The target was the Sigma 54 modulation/S30EA ribosomal C-terminal domain-containing protein from Nocardia.

Target sequence: MTGPRPITRRKFRELRRGGLTAAVGVLDAMDYDAHLYIDGETGEDATVYRAGPIGVHLARQHRVDPPRTPNALPLTMNPDPAPVLTDSEAAERLCRDGLPFVFFTDPGDARGRLLYRRYDGDLTLVTPSASGRVAGSDGASGE

Starting minibinder: MSKEDKELDELLEEYVELLKKYAKYSALGKIYYYNPPHIIFPEDLEKLKKRLKELKKKIKALLEKLQ

Backbone model:
């Protein structure tokens, strides 16, 4: 009966698609703990985050191999694909394990979501919005 | 691609390039005299740090505008 802390804020963000370097730039410039974006190489949702005194970590929904483009800073790949979780399961995991954030795949739309604890202790969920047009992301065009 | 998106990409590219330089040069400690393309003096490191702070402010402002 006792559940995890509730998700009090839900943010819908049109994710920026780009390479690791740009994502690291946003992470650092905005002083984020974790930054949700669309991986320009694989097209999947991903999170870049800081762990430890140097370098950055990259977690993707599916692919775990290193990016092909040069890295701006030392990079560590999260070896695990994003777990498939409901929002409630992610919140339970975050609270139970004392995590600063959880990056996971939503079973309903198969998109990556980022759940994090605010400074005030409230949980905020970032969900990709239905994106507008993004150059080079239309899957209908073959060639 | 909006004008703001293009500007942001340019700022992020420069920001990360300078982060890389700052990390590299800070790790070297004292200035080296016999690596001609990249001799770095203490005042150059301070200019780099000042530029990074400036870019950070611009990137923050632009990201907030785009939200």
């Amino acid at each position: 009966m006792t559940g995890p802390r509730p998700i009090t804020r839900r943010k819908f963000r049109e994710l920026r698609r780009g390479g690791l370097t740009a994502a690291v730039g946003v992470l650092d410039a905005m002083d984020y703990d974790a930054h949700l974006y669309i991986d320009g190489e694989t097209g999947e949702d991903a999170t870049v985050y800081r762990a430890g005194p140097i370098g950055v970590h990259l977690a993707r929904q599916h692919r775990v191999d290193p990016p092909r483009t040069p890295n701006a800073l030392p990079l560590t790949m999260n070896p695990d694909p994003a777990p498939v979780l409901t929002d409630s399961e992610a919140a339970e995991r975050l609270c139970r394990d004392g995590l600063p954030f959880v990056f996971f795949t939503d079973p309903g739309d198969a998109r990556g979501r980022l759940l994090y604890r605010r400074y005030d202790g409230d949980l905020t969920l970032v969900t990709p919005s239905a994106s507008g047009r993004v150059a080079g992301s239309d899957g209908a065009s073959g060639e | 691609m909006s004008k703001e998106d293009k500007e942001l990409d340019e700022l992020l590219e420069e920001y990360v390039e300078l982060l890389k330089k700052y990390a590299k040069y800070s790790a070297l400690g004292k200035i080296y005299y016999y690596n001609p393309p990249h001799i770095i003096f203490p005042e150059d490191l301070e200019k780099l740090k000042k530029r990074l702070k400036e870019l950070k402010k611009k990137i923050k402002a632009l990201l907030e505008k785009l939200q």

All structures and effects on binding were computed, and none was tested experimentally.

In the model, step 1, D5Y with Y15L, appeared to leave the binder far worse at binding the target. In the binder's first helix, D5 had formed a salt bridge with target R16, while Y15 had hydrogen-bonded to target D28 and rested against D28 and A29. Neither replacement could reproduce its predecessor's polar interaction, and no reliable complex emerged.

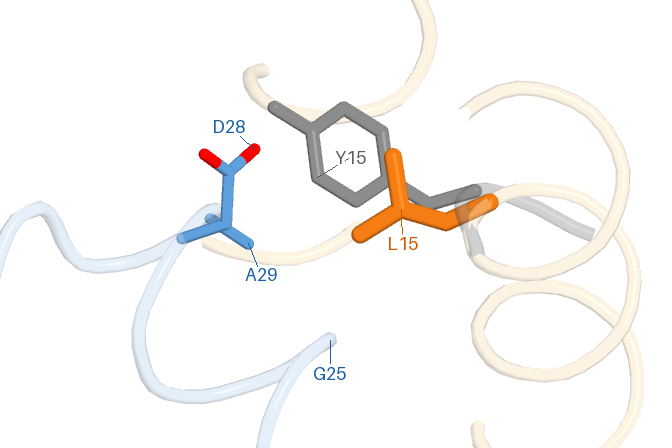
Y15L near target G25, D28 and A29, with the old side chain in gray, the new one in orange and target residues in blue. Only one of the repeated predictions is pictured each time, with dashes for its possible hydrogen bonds; the description keeps to bonds found in a majority of the models.

Predicted binding after step 2, D5W with D9E, was worse than that of the template, the best design so far. E9 preserved D9's salt bridge with target R16, but W5 merely leaned on that arginine, and binder L8 lost contact with it. The bulky indole may have disturbed the local packing.

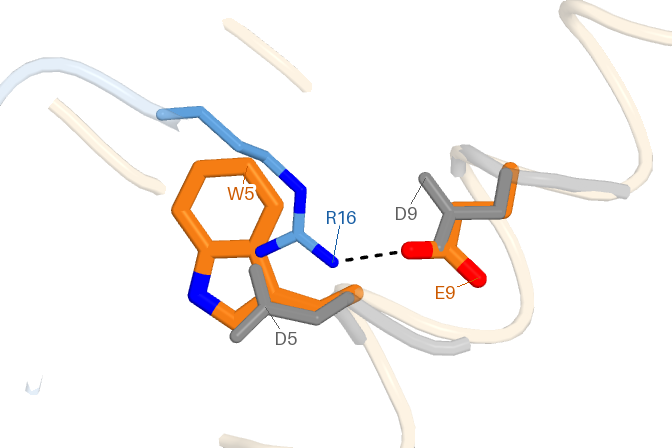
D5W and D9E beside target R16.

Applied in step 3, K60F and L66Q, both in the second helix, were predicted to be detrimental to binding. K60 had touched target A29 and M30 and paired with D31, whereas F60 kept only M30. Position 66 grazed target R16 either way. New contacts from binder Q67 to target R13 and Y32 apparently did not make up for the lost charge pair.

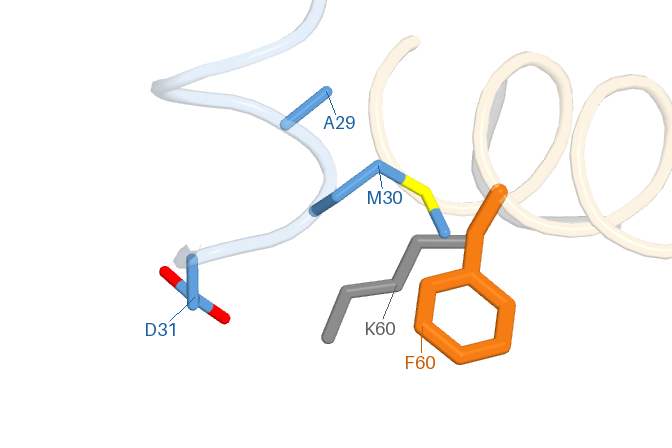
K60F with target A29, M30 and D31.

What L8Q and L12Y did in step 4 was sharply reduce predicted binding. L8 had lain against target R16, and L12 against G25 and V26 on the target helix. The variant could not be placed with confidence. Glycine lets a neighboring helix come close, so tyrosine may have been too large there, although the polar Q8 could also have contributed.

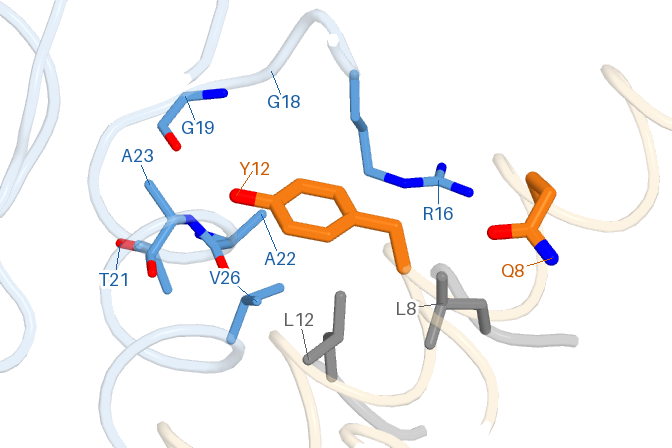
L12Y and L8Q laid onto the template's pose, near target R16, T21, A22 and V26.

Step 5, V16A with L66A, gave what was predicted to be a poorer binder than the template. V16 had spanned target T21 and A72, but A16 reached only T21, and A66 lost the leucine's faint contact with target R16. The binder shifted, bringing its Y15 against target G25. Alanine probably filled too little of the space at position 16.

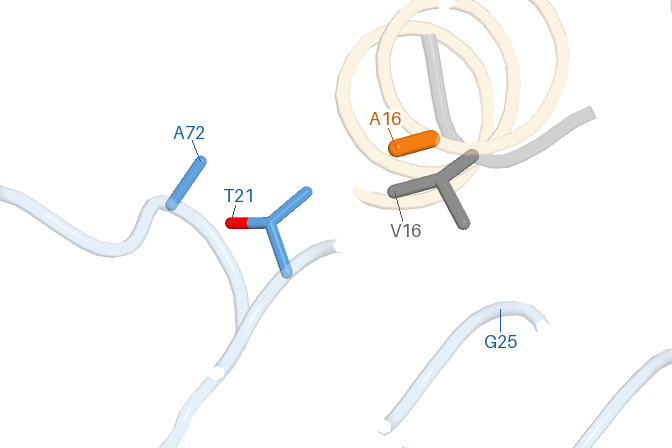
V16A among target T21, G25 and A72.

Step 6 looked at E13H and K60R, and the prediction was greatly enhanced binding. E13 had had no stable partner, whereas H13 settled against target T21. R60 kept the lysine's contact with target M30 and salt bridge to D31, and hydrogen-bonded to the backbone of A29. Binder V16 also gained target V24, while binder D9 lost its bridge to target R16. Arginine's broad guanidinium group seemed well suited to engaging carboxylate and backbone together, though either mutation could have driven the gain. The variant became the template.

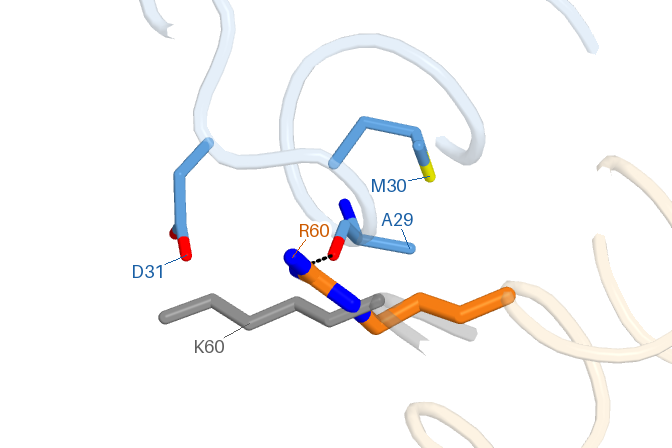
K60R beside target A29, M30 and D31.

In the model, D5E and E17D in step 7 appeared to leave binding about the same. E5 only brushed target R16, where D5 had made a salt bridge, and the previously unengaged position 17 just reached target A72. That bridge therefore seemed dispensable. Neither mutation was kept.

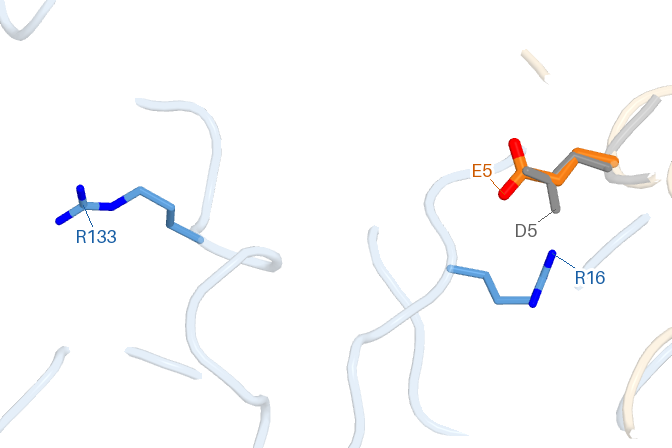
D5E with target R16 and R133.

After L8W and R60I in step 8, computed binding was far worse than the template's. L8 had been only lightly in touch with target R16, but R60 had engaged target A29, M30 and D31. No dependable binding arrangement was found. Isoleucine offers neither charge nor side-chain hydrogen bonds, a plausible cause that could not be separated from the added bulk of W8.

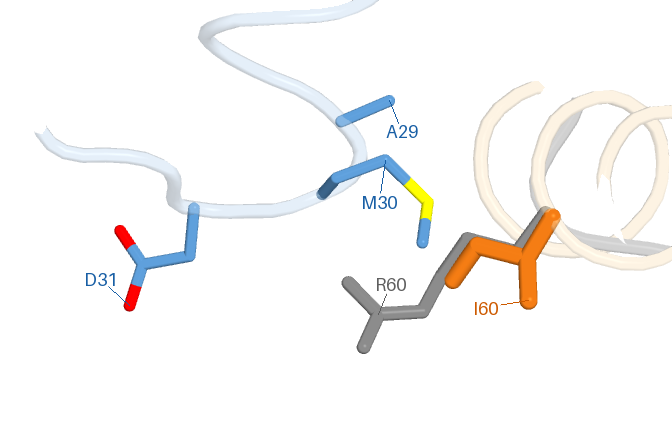
R60I near target A29, M30 and D31.

Applied in step 9, I40T and L63V were predicted to be beneficial for binding. Position 40, in a binder loop, made no lasting target contact before or after. V63 kept target M30 but gave up V26, and binder R60 gained a hydrogen bond to the backbone of target M30. The second helix may have seated a little differently, though the contacts did not establish which mutation helped. Both were carried forward.

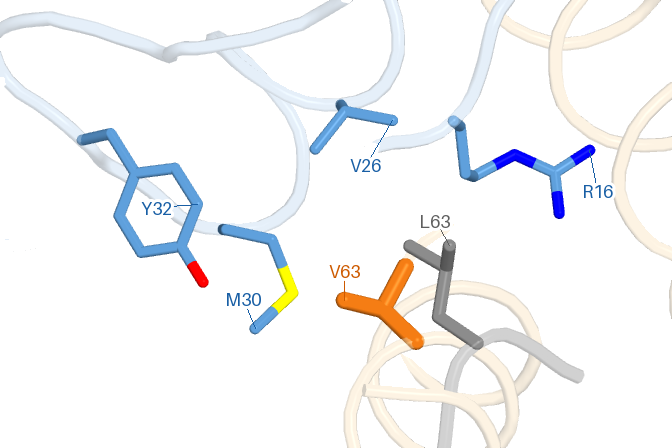
L63V among target R16, V26, M30 and Y32.

The effect of K20R and K56D in step 10 was a steep fall in predicted binding. K20 had rested on target A72, while K56 had rested on target A29 and formed a salt bridge with D31. The model gave no trustworthy complex. Aspartate placed a negative charge near target D28 and D31, making repulsion a likelier explanation than the conservative change at position 20.

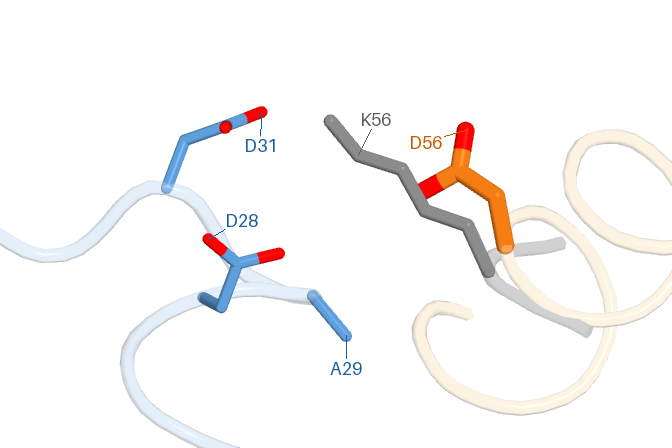
K56D laid onto the template's pose, with target D28, A29 and D31.

Step 11, Y15H with L19T, yielded what was expected to be a far poorer binder than the template. H15 only skimmed target G25 and D28, losing tyrosine's hydrogen bond to D28 and its packing there and on A29. T19 fell short of target D28, which leucine had reached. Binder H13 and V16 lost contacts too, suggesting that the shorter side chains loosened this whole stretch of the first helix.

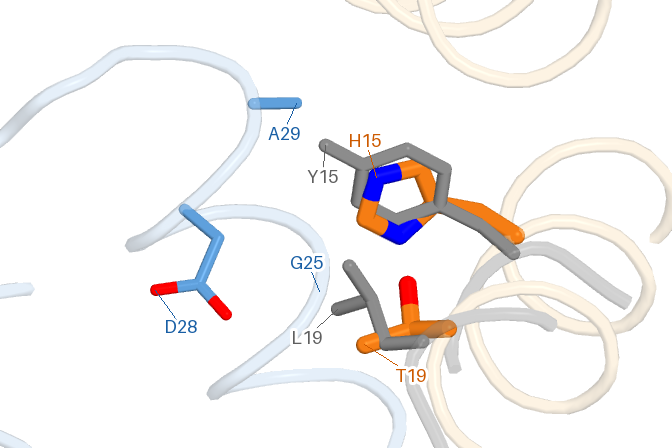
Y15H and L19T near target G25, D28 and A29.

Step 12 tried D5L and L19G, and the prediction was greatly reduced binding. L5 traded the salt bridge with target R16 for a marginal contact, and G19 had no side chain to lay against target D28. Binder L8 and V16 lost packing, although binder K20 picked up target L73. Since step 7 had tolerated losing that bridge, glycine, which also destabilizes helices, was the stronger suspect.

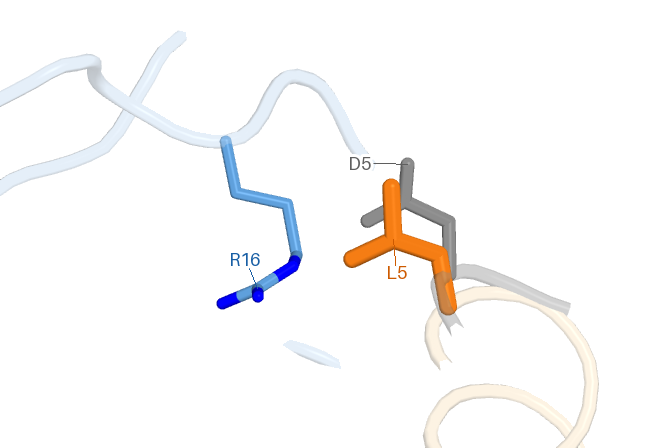
D5L beside target R16.

In the model, K20A and Y34K in step 13 appeared to leave the binder better at binding. A20 still touched target A72, so a methyl group seemed sufficient there, and loop position 34 had no regular partner in either form. Binder V16 moved from target A72 to L73, while binder D5 and D9 gained target A135 and G136, respectively. Engaging this loop near the target's C terminus may have helped, but how either mutation brought it about was unclear. Both entered the template.

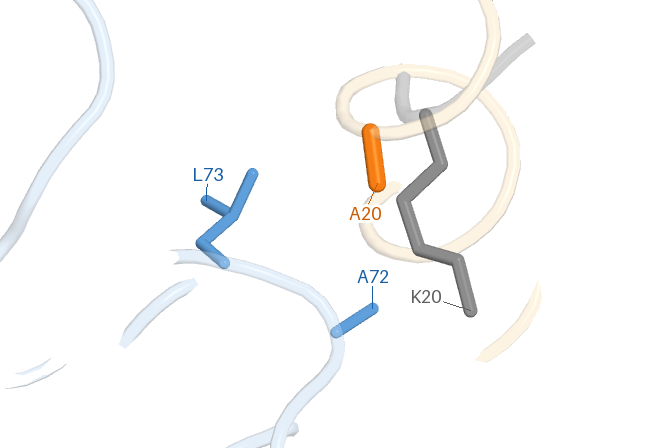
K20A with target A72 and L73.

Predicted binding after step 14, D9S with V63W, was on par with that of the template. Where valine had touched only target M30, W63 also reached R16, V26 and H35 and hydrogen-bonded to Y32. However, S9 lost the aspartate's contact with target G136 and hydrogen bond to S137. Binder D5 let go of target A135 and of R133, by then its salt-bridge partner, and binder R60 lost its bond to the target M30 backbone. Gains and losses may have canceled, and the template stayed as it was.

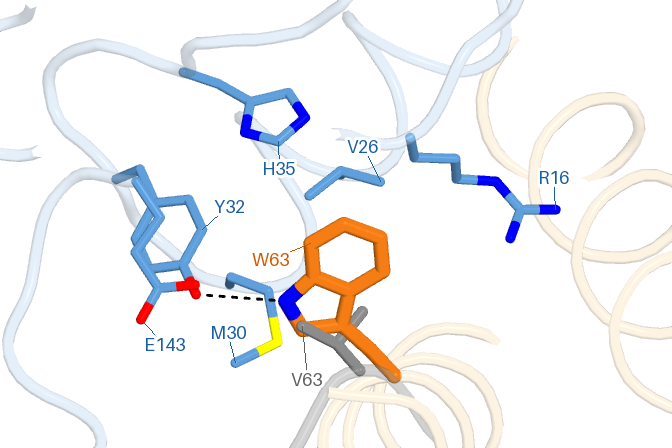
V63W among target R16, V26, M30, Y32 and H35.

Applied in step 15, L12W and Y15N were predicted to be highly detrimental to binding. L12 had fitted against target A22, G25 and V26, and Y15 against target D28 and A29. The variant's placement was too uncertain to read contacts from. Tryptophan probably crowded the first site, while asparagine was probably too short for the second.

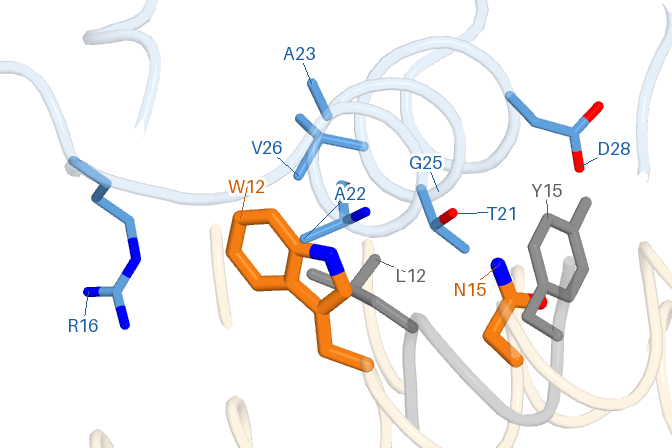
L12W and Y15N near target A22, G25, V26 and D28.

What K56F and R60W did in step 16 was severely reduce modeled binding. Both basic residues had paired with target D31, and R60 had also bonded to the target backbone at A29 and M30. No convincing complex formed, suggesting that aromatic bulk could not stand in for this polar network.

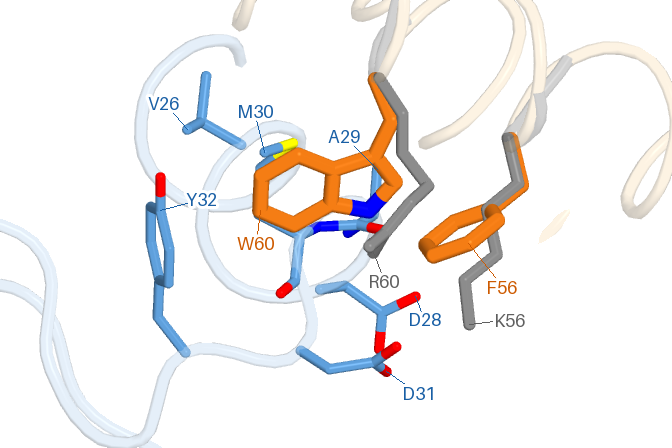
R60W and K56F laid onto the template's pose, with target D28, A29, M30 and D31.

Step 17, V16L with K56M, produced a far poorer predicted binder than the template. V16 had nestled among target T21, V24 and L73, but L16 kept only T21. M56 lay against target D28 and A29 without lysine's salt bridge to D31. The binder shifted, making new contacts with target R16, G25 and L73 but losing those with R133, A135 and G136. A poor fit at position 16, the missing charge or both could have been responsible.

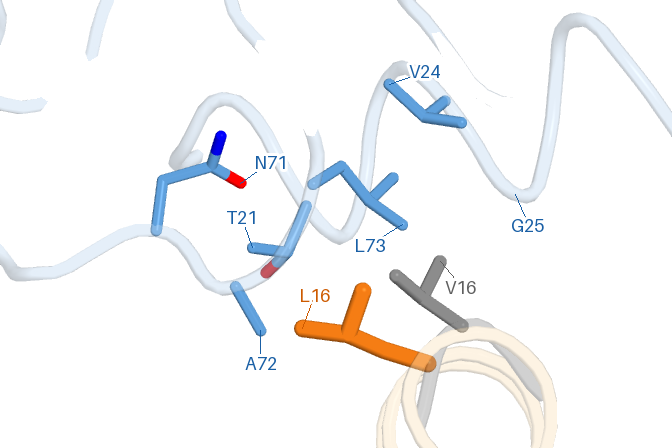
V16L among target T21, V24, A72 and L73.

Step 18 looked at A27G and V63I, and the prediction was essentially unchanged binding. Position 27, in the first helix, made no consistent target contact either way. I63 added target V26 to M30, perhaps offsetting the loss of binder D5's contact with target A135 and of the hydrogen bonds from binder R60 and Q67 to target M30 and Y32. The template was retained.

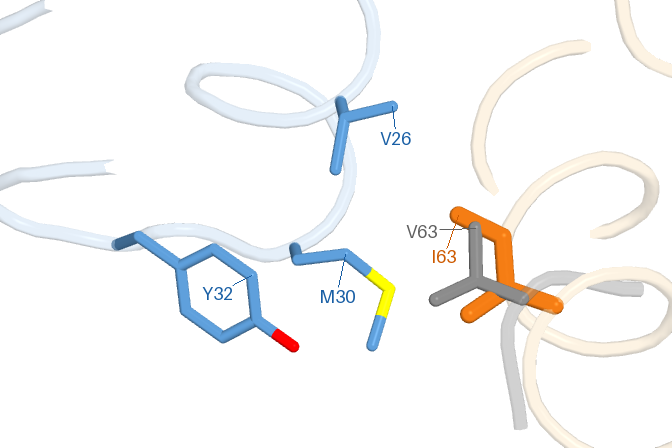
V63I with target V26, M30 and Y32.

In the model, K6L and V16N in step 19 appeared to leave the binder worse at binding. Neither residue at position 6 engaged the target steadily. N16 hydrogen-bonded to the backbone of target T21 but lost V24 and L73. Binder Y15 gained target G25, while binder D5 and H13 lost target A135 and T21, respectively. The new polar bond seemed a poor exchange for valine's hydrophobic fit.

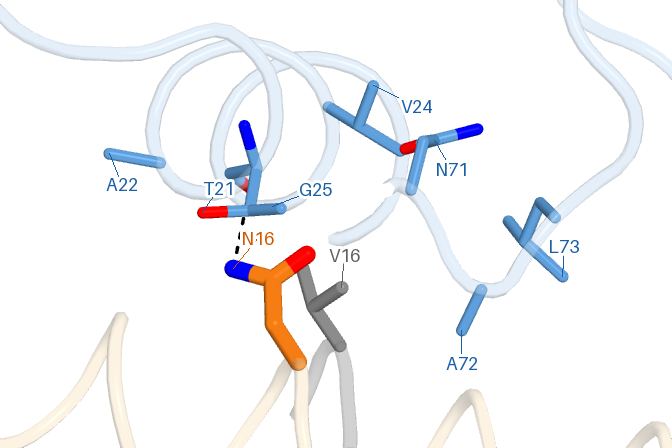
V16N near target T21, V24, G25 and L73.

The best design overall came from step 13 and carried E13H, K20A, Y34K, I40T, K60R and L63V. It had a confidently modeled interface and was predicted to bind far better than the start.

Final sequence: MSKEDKELDELLHEYVELLAKYAKYSALGKIYYKNPPHITFPEDLEKLKKRLKELKKKIRALVEKLQ

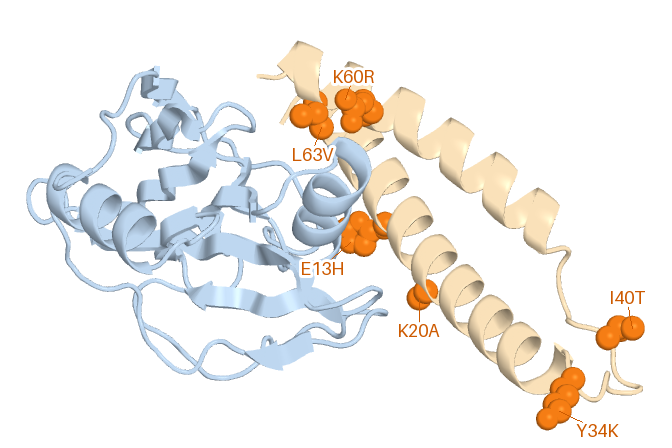
The whole final complex, with the target in pale blue, the binder in pale orange and side chains that differ from the start as orange spheres.

Because mutations came in pairs, the preferences at single positions remained inferences. Along the target helix from T21 to M30, the predictions favored closely fitted binder side chains: leucine at 12 over target A22, G25 and V26, tyrosine at 15 hydrogen-bonding to target D28, valine at 16 among target T21, V24 and L73, and leucine at 19 against target D28. They also favored positive charge facing target D31, with lysine at 56 and, at 60, an arginine that bonded to the target backbone as well.

Around that core, the favored design had histidine at 13 touching target T21 and hydrogen-bonding to D138, alanine at 20 on target A72, and aspartates at 5 and 9 reaching target R133 and S137. Position 63, against target M30, accepted hydrophobic side chains from valine to tryptophan. The predictions disfavored variants with large aromatics at 12, smaller residues at 15 or 19, a smaller, larger or polar residue at 16, or no positive charge at 56 or 60.